Interviewer: The target is a YjcQ family protein from Lentibacillus: MGFSRRKLRYSIIKEFDKGERPTHETFGVNQEDYVKFLRELQDDGYITGITFTKTSLLGRPRPTPLGEKYVDENSPLARSYRTAKELRDWIRL

The starting binder is an antibody Fv: VH: EVQLVESGGGLVKPGGSLRLSCAASGYTFTYGRNHWVRQAPGKGLEWIGYIHLYSGSIHYNEKFKTRFTISVDKAKNSAYLQMNSLRAEDTAVYYCTRSERSGYYLVYWGQGTLVTVSS VL: DIQMTQSPSSLSASVGDRVTITCRASEDLDLVLAWYQQKPGKVPKLLIYDASNLQTGVPSRFSGTGSGTDYTLTISSLQPEDVATYFCQQYDSDPDTFGQGTKLEIK

This is the structural model for those sequences.
């Protein structure tokens, strides 16, 4: 249940910036928490391009300029990771 | 100027219920997060939860999730904390607080409303 | 839950002294930490956010530093109006948690 808000925010924006289509499984968080976090992230202005339906996430998600700035500013603190497990372990507390 | 005013505190017996209100002015309930935080007399601060104003998503400290409910009425520019099954250890000043868009730290604080749970 | 432990629990200092208050987290916070001041009989007030950023309207004698699990609030020259209890808060993980507070008094 516990995850770092800062690390998850960074990781989602980074994956969208790379053109990836991650899921809640990519980050090791449950689906409900992931969807809530994505809604907040888009409404807070870090990402754009998601349409939330009752059953799915549609569109082409991408960072906003604010999201790009966030990734740039947090890059020196981010750990390198090579696998999905390493990413999930880094996000979890 | 952003102002938050809590109301609804008072004396209640153990097992009782109370609804706290938080009226906002100088800023509409569009962006940011509205938090509830409490402080027992002479003690530290304890986070209860927040509502993300734009999306309506609600996040609780698990300690309170079964007894406390956070809500908003955007038309009234107000937030609410419904407290049920109150206990003596719930005696505290309850603060309505606000973080700005994208933030989680508590920028704006109301004056607080005292809840006393006593026989 | 991330536990926040402040040190010292209380202290007395003279006007003009440099005062330091520390906050230790049970997990690495990556600078996701704020400091609050609560004067007697008043509500808490934000001083510092993201470990080192001074909130608008806060006197420049207040500063914050730290990284990882260890964070410090410094008052460079204590003033009489700085009598208060100081709290740190982590806001990186649910639930948000606060330090137990440091009560600062003037000798």
């Amino acid at each position: 249940m516990g995850f770092s808000r800062r690390k998850l925010r960074y990781s989602i924006i980074k994956e969208f910036d790379k053109g990836e289509r991650p899921t809640h499984e990519t980050f090791g968080v449950n689906q409900e928490d992931y969807v809530k976090f994505l809604r907040e992230l888009q409404d807070d202005g870090y990402i754009t391009g998601i349409t939330f339906t009752k059953t799915s996430l549609l569109g082409r998600p991408r960072p906003t300029p604010l999201g790009e700035k966030y990734v740039d500013e947090n890059s020196p603190l981010a750990r390198s990771y090579r696998t999905a497990k390493e990413l999930r372990d880094w996000i979890r507390l | 100027e952003v102002q938050l005013v809590e109301s609804g505190g008072g004396l209640v017996k153990p097992g009782g219920s109370l609804r706290l209100s938080c009226a906002a002015s100088g800023y509409t309930f569009t962006y940011g997060r509205n938090h509830w935080v409490r402080q027992a007399p002479g003690k530290g601060l304890e986070w209860i939860g927040y509502i993300h104003l734009y999306s309506g998503s609600i996040h609780y400290n698990e300690k309170f999730k079964t007894r406390f409910t956070i809500s908003v009425d955007k038309a009234k520019n107000s937030a609410y904390l419904q407290m049920n099954s109150l206990r003596a250890e719930d005696t505290a000043v309850y603060y309505c607080t606000r973080s700005e868009r994208s933030g989680y730290y508590l920028v704006y604080w109301g004056q607080g409303t005292l809840v006393t749970v006593s026989s | 839950d991330i536990q926040m432990t402040q040190s010292p629990s209380s202290l007395s200092a003279s006007v003009g002294d440099r005062v330091t208050i520390t906050c230790r987290a049970s997990e690495d916070l990556d600078l996701v930490l704020a400091w609050y001041q609560q004067k007697p009989g008043k509500v808490p007030k934000l001083l510092i956010y993201d470990a080192s950023n001074l909130q608008t309207g806060v006197p420049s004698r207040f500063s914050g530093t730290g990284s990882g699990t260890d964070y410090t609030l410094t008052i460079s020259s204590l003033q009489p109006e700085d009598v208060a209890t100081y709290f740190c808060q982590q806001y990186d993980s649910d639930p948000d948690t606060f330090g137990q507070g440091t009560k600062l008094e003037i000798k």

Where do they meet?

Designer: On a mostly helical site. The heavy chain, HC, covers the target's acidic Glu40, Asp43 and Asp44, while the light chain, LC, meets its basic Arg5 and Arg6. Numbering is sequential along each chain. All structures and outcomes here are computed predictions, untested by experiment.

Interviewer: What does the first step, HC Ile58 to Thr, do?

Designer: It is predicted to impair binding. Either residue at this CDR-H2 position hydrogen-bonds to target Lys36 through its backbone. Neighbouring HC Ser57 loses its contact with Lys36, but the cause is unclear.

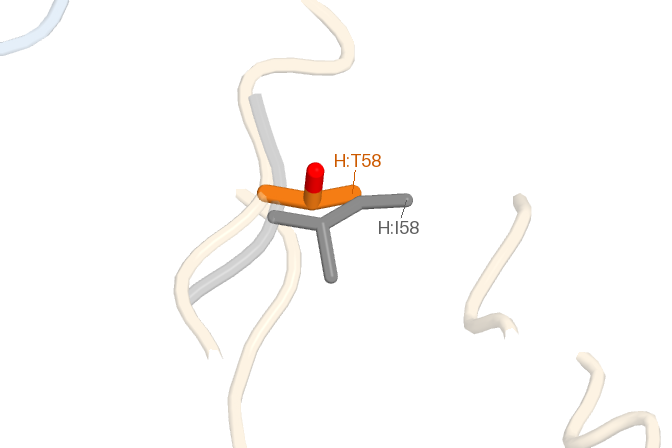
HC Ile58 to Thr, with the old side chain gray and the new orange; target residues, blue in close-ups, are too distant to appear. Throughout, dashed lines are the polar contacts of just the one model drawn; the text follows the consensus of the predictions, so the two can differ.

Interviewer: And next door, HC Ser57 to Pro?

Designer: This too is predicted to impair binding. Proline rests against target Lys36, Arg39 and Glu40 but cannot donate serine's hydrogen bond to Glu40, which probably matters more.

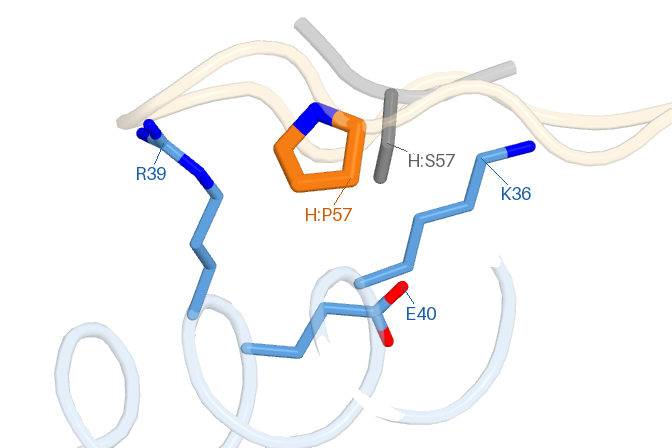
HC Ser57 to Pro, with target Lys36, Arg39 and Glu40.

Interviewer: What about LC Asp94 to Glu, in CDR-L3?

Designer: The mutation is predicted to improve binding and joins the parent sequence. The salt bridge to target Arg5 remains, and glutamate also lies against that arginine, so its extra reach may help.

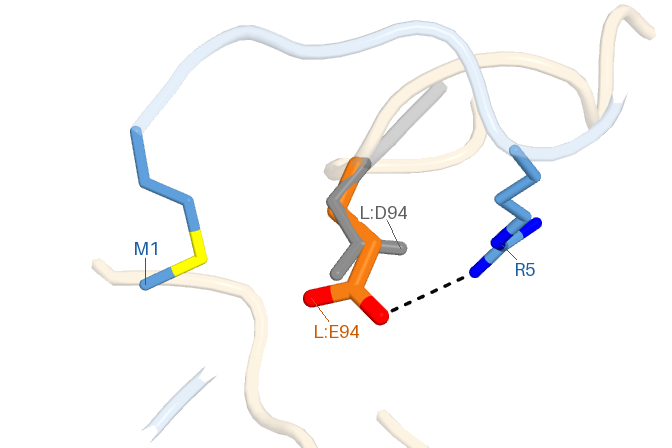
LC Asp94 to Glu, with target Met1 and Arg5.

Interviewer: LC Leu31 to Tyr, in CDR-L1?

Designer: Predicted binding is about the same, so leucine stays. It only grazes target Arg6, whereas tyrosine hydrogen-bonds to target Asn74, with no evident benefit.

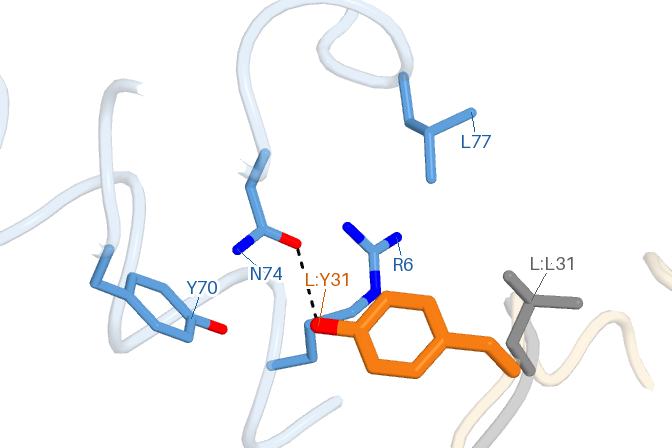
LC Leu31 to Tyr, with target Arg6, Tyr70, Asn74 and Leu77.

Interviewer: How does LC Asp92 to Thr fare?

Designer: It is predicted to impair binding severely. This CDR-L3 aspartate hydrogen-bonds to target Ser4 and the backbone of Arg5 and Arg6. Threonine keeps only the link between backbones at Arg5, suggesting that the carboxylate anchors this stretch.

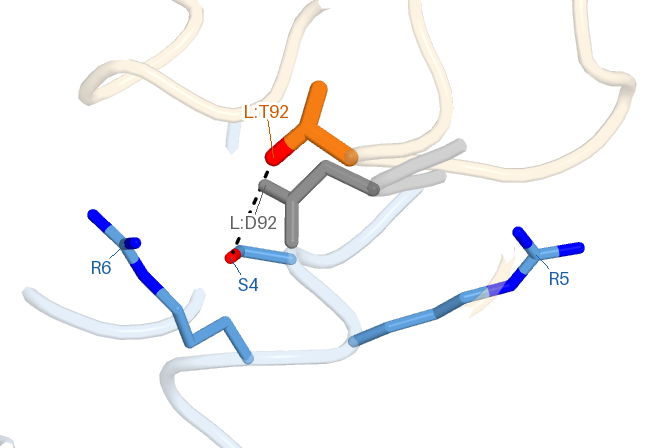
LC Asp92 to Thr, with target Ser4, Arg5 and Arg6.

Interviewer: And HC Ser55 to Glu, in CDR-H2?

Designer: A large loss of binding is predicted, with no reliable placement of the antibody. Serine sits at the edge of target Arg39, Glu40 and Asp43, where a longer, negative side chain may be repelled by the acids.

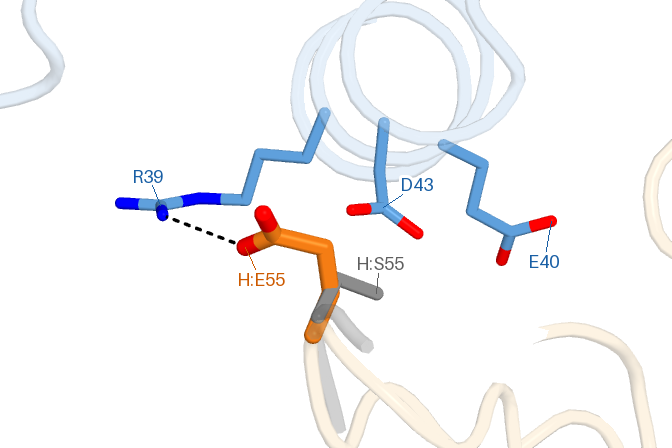
HC Ser55 to Glu, with target Arg39, Glu40 and Asp43.

Interviewer: What happens with HC Tyr54 to Arg?

Designer: That step is predicted to impair binding. Arginine lies against target Asp43 as tyrosine does, but forms no salt bridge despite its opposite charge. The aromatic ring may simply fit better.

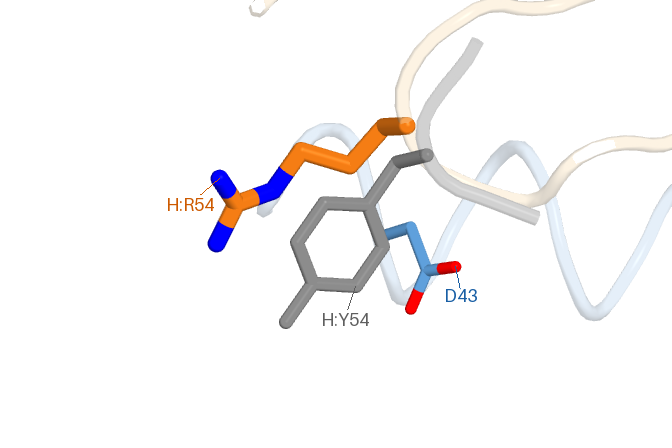
HC Tyr54 to Arg, with target Asp43.

Interviewer: HC Ser102 to Gly, in CDR-H3?

Designer: Glycine is predicted to improve binding and is carried forward. Serine's hydrogen bond and packing with target Tyr46 disappear, while the backbone bond to target Arg9 survives. The contacts don't explain the gain, though glycine's flexibility might ease the loop's fit.

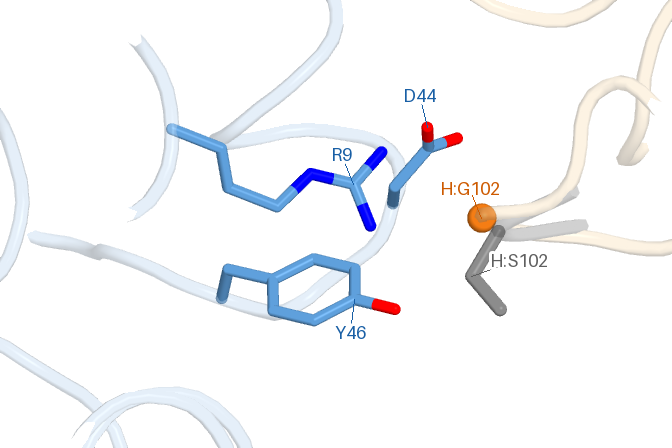
HC Ser102 to Gly, with target Arg9, Asp44 and Tyr46.

Interviewer: What of HC His52 to Asn?

Designer: It is predicted to impair binding greatly. The CDR-H2 histidine sits against target Glu40 and Asp44 and hydrogen-bonds to the latter. With asparagine no dependable complex emerges, perhaps because it lacks the ring's reach and surface.

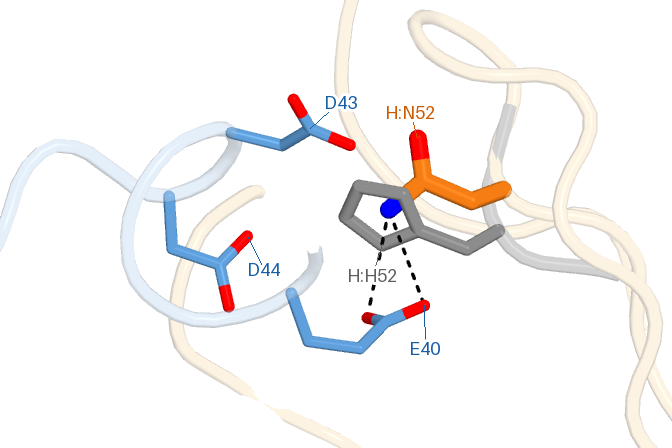
HC His52 to Asn, with target Glu40, Asp43 and Asp44.

Interviewer: And HC Arg33 to Phe, in CDR-H1?

Designer: Predicted binding is sharply impaired, and the binding geometry becomes uncertain. Arginine forms salt bridges with target Glu40 and Asp44. Phenylalanine cannot, which probably leaves those charges poorly compensated.

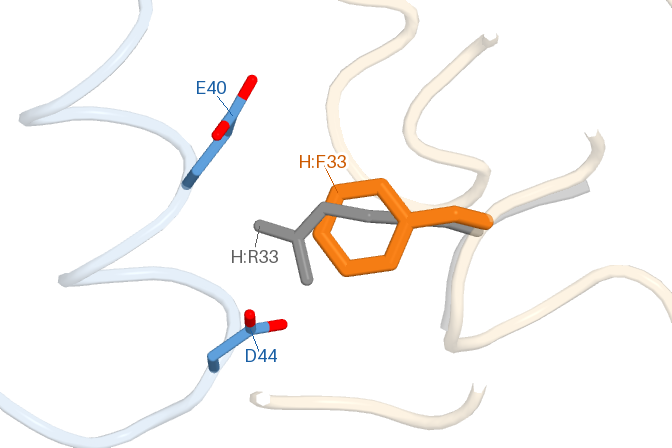
HC Arg33 to Phe, with target Glu40 and Asp44.

Interviewer: In the same loop, HC Tyr31 to Leu?

Designer: The prediction is essentially unchanged, and the parent sequence keeps tyrosine. It only brushes target Asp43, and leucine makes no lasting contact, so the position looks peripheral.

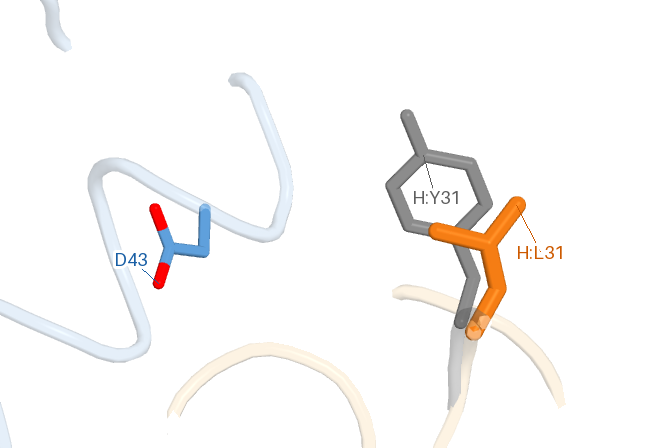
HC Tyr31 to Leu, with target Asp43.

Interviewer: How about LC Tyr91 to Trp, in CDR-L3?

Designer: Tryptophan is predicted to impair binding badly. Its backbone still bonds to target Arg5, but LC Asp30 loses its salt bridge to target Lys7. The larger ring may disturb nearby loops, though the contacts hardly explain so large an effect.

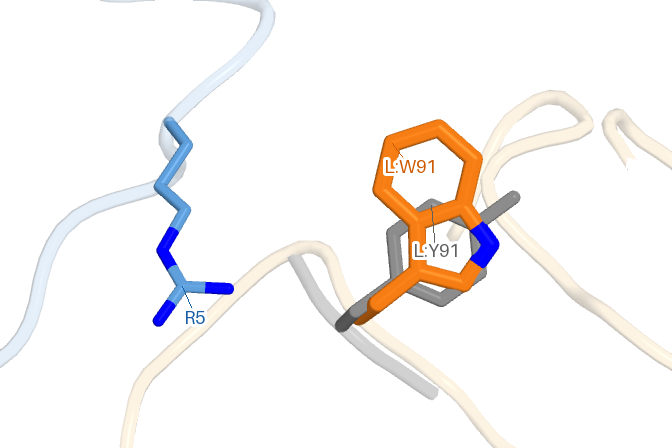
LC Tyr91 to Trp, with target Arg5.

Interviewer: And LC Asp92 to Gly?

Designer: This is predicted to impair binding severely, leaving no trustworthy arrangement of the complex. Like threonine, glycine lacks the carboxylate that holds the target from Ser4 to Arg6, which strengthens the case for aspartate.

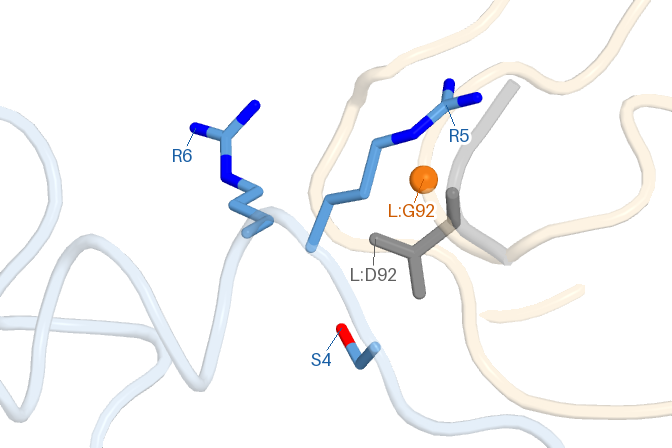
LC Asp92 to Gly, with target Ser4, Arg5 and Arg6.

Interviewer: What does HC Gly102 to Val do?

Designer: It is predicted to impair binding. The backbone bond to target Arg9 goes, and valine only skims target Asp44, Tyr46 and Leu66. With glycine ahead of both serine and valine, the loop seems to prefer minimal bulk here.

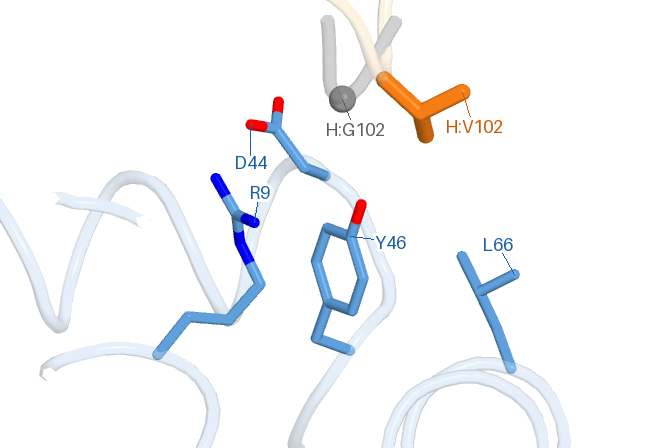
HC Gly102 to Val, with target Arg9, Asp44, Tyr46 and Leu66.

Interviewer: LC Asp96 to Glu, in CDR-L3?

Designer: No real change in binding is predicted, so aspartate stays. Glutamate keeps the salt bridge to target Arg5 and adds packing, as at LC position 94, so such packing alone doesn't guarantee a gain.

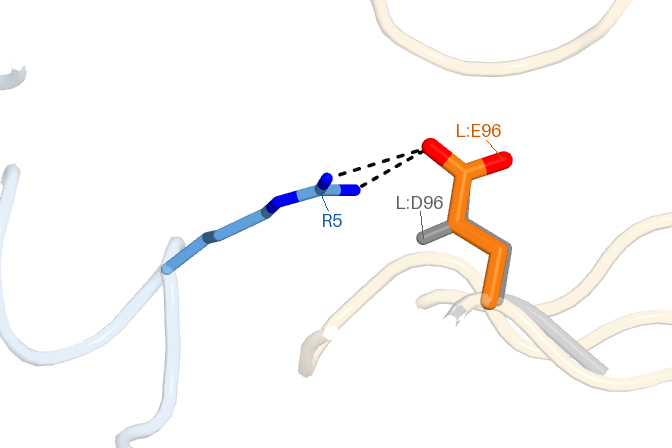
LC Asp96 to Glu, with target Arg5.

Interviewer: And HC Arg101 to Asn, in CDR-H3?

Designer: Asparagine is predicted to improve binding and enters the parent sequence. It still rests on target Asp44 and bonds to its backbone, while losing the bond to the backbone of Asp43. A shorter side chain may be cheaper to hold in place, but the contacts don't settle it.

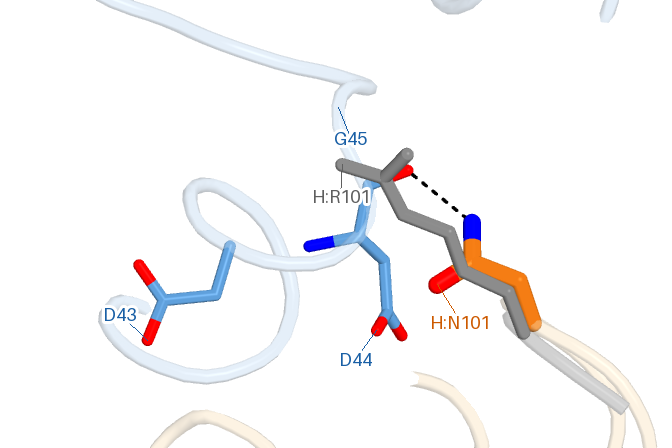
HC Arg101 to Asn, with target Asp43, Asp44 and Gly45.

Interviewer: What about LC Val32 to Asp, in CDR-L1?

Designer: The mutation is predicted to impair binding greatly, and the antibody cannot be placed with confidence. Valine lies against target Arg6, so this spot probably needs nonpolar surface more than an opposite charge.

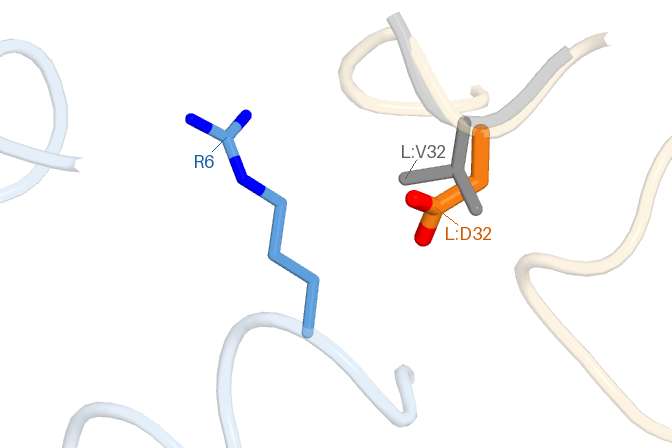
LC Val32 to Asp, laid onto the parent sequence's pose, with target Arg6.

Interviewer: Which design is best overall?

Designer: The one combining LC Asp94 to Glu, HC Ser102 to Gly and HC Arg101 to Asn. It is predicted to bind far better than the start, with a confidently modelled interface: VH: EVQLVESGGGLVKPGGSLRLSCAASGYTFTYGRNHWVRQAPGKGLEWIGYIHLYSGSIHYNEKFKTRFTISVDKAKNSAYLQMNSLRAEDTAVYYCTRSENGGYYLVYWGQGTLVTVSS VL: DIQMTQSPSSLSASVGDRVTITCRASEDLDLVLAWYQQKPGKVPKLLIYDASNLQTGVPSRFSGTGSGTDYTLTISSLQPEDVATYFCQQYDSEPDTFGQGTKLEIK

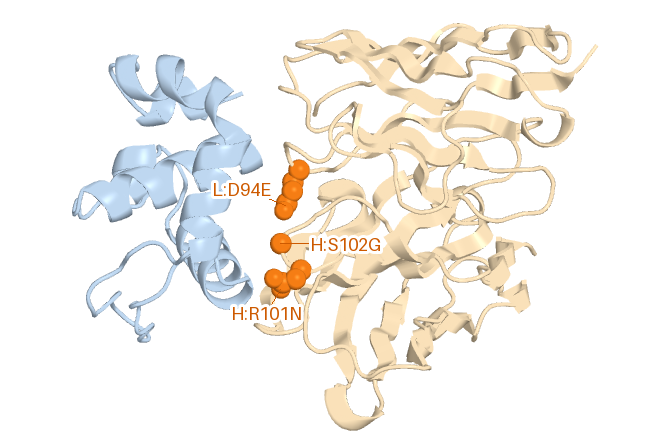
The final complex, with the target pale blue, the binder pale orange and the mutated side chains as orange spheres.

Interviewer: So what does this target want from a binder?

Designer: At target Glu40 and Asp44, the predictions favor the positive charge of HC Arg33, surrounded by hydrogen-bonding side chains at HC Tyr50, His52, Ser57 and His59. Nearby they favor an aromatic HC Tyr54, a compact HC Asn101 and HC Gly102, whose backbone meets target Arg9.

From target Ser4 to Arg6, they favor LC Asp92 as the anchor, LC Glu94 and Asp96 as salt-bridge partners for Arg5, and nonpolar LC Val32 against Arg6. They disfavor replacing HC Arg33, HC His52 or LC Asp92, placing acids at HC position 55 or LC position 32, and adding bulk at HC position 102 or LC position 91.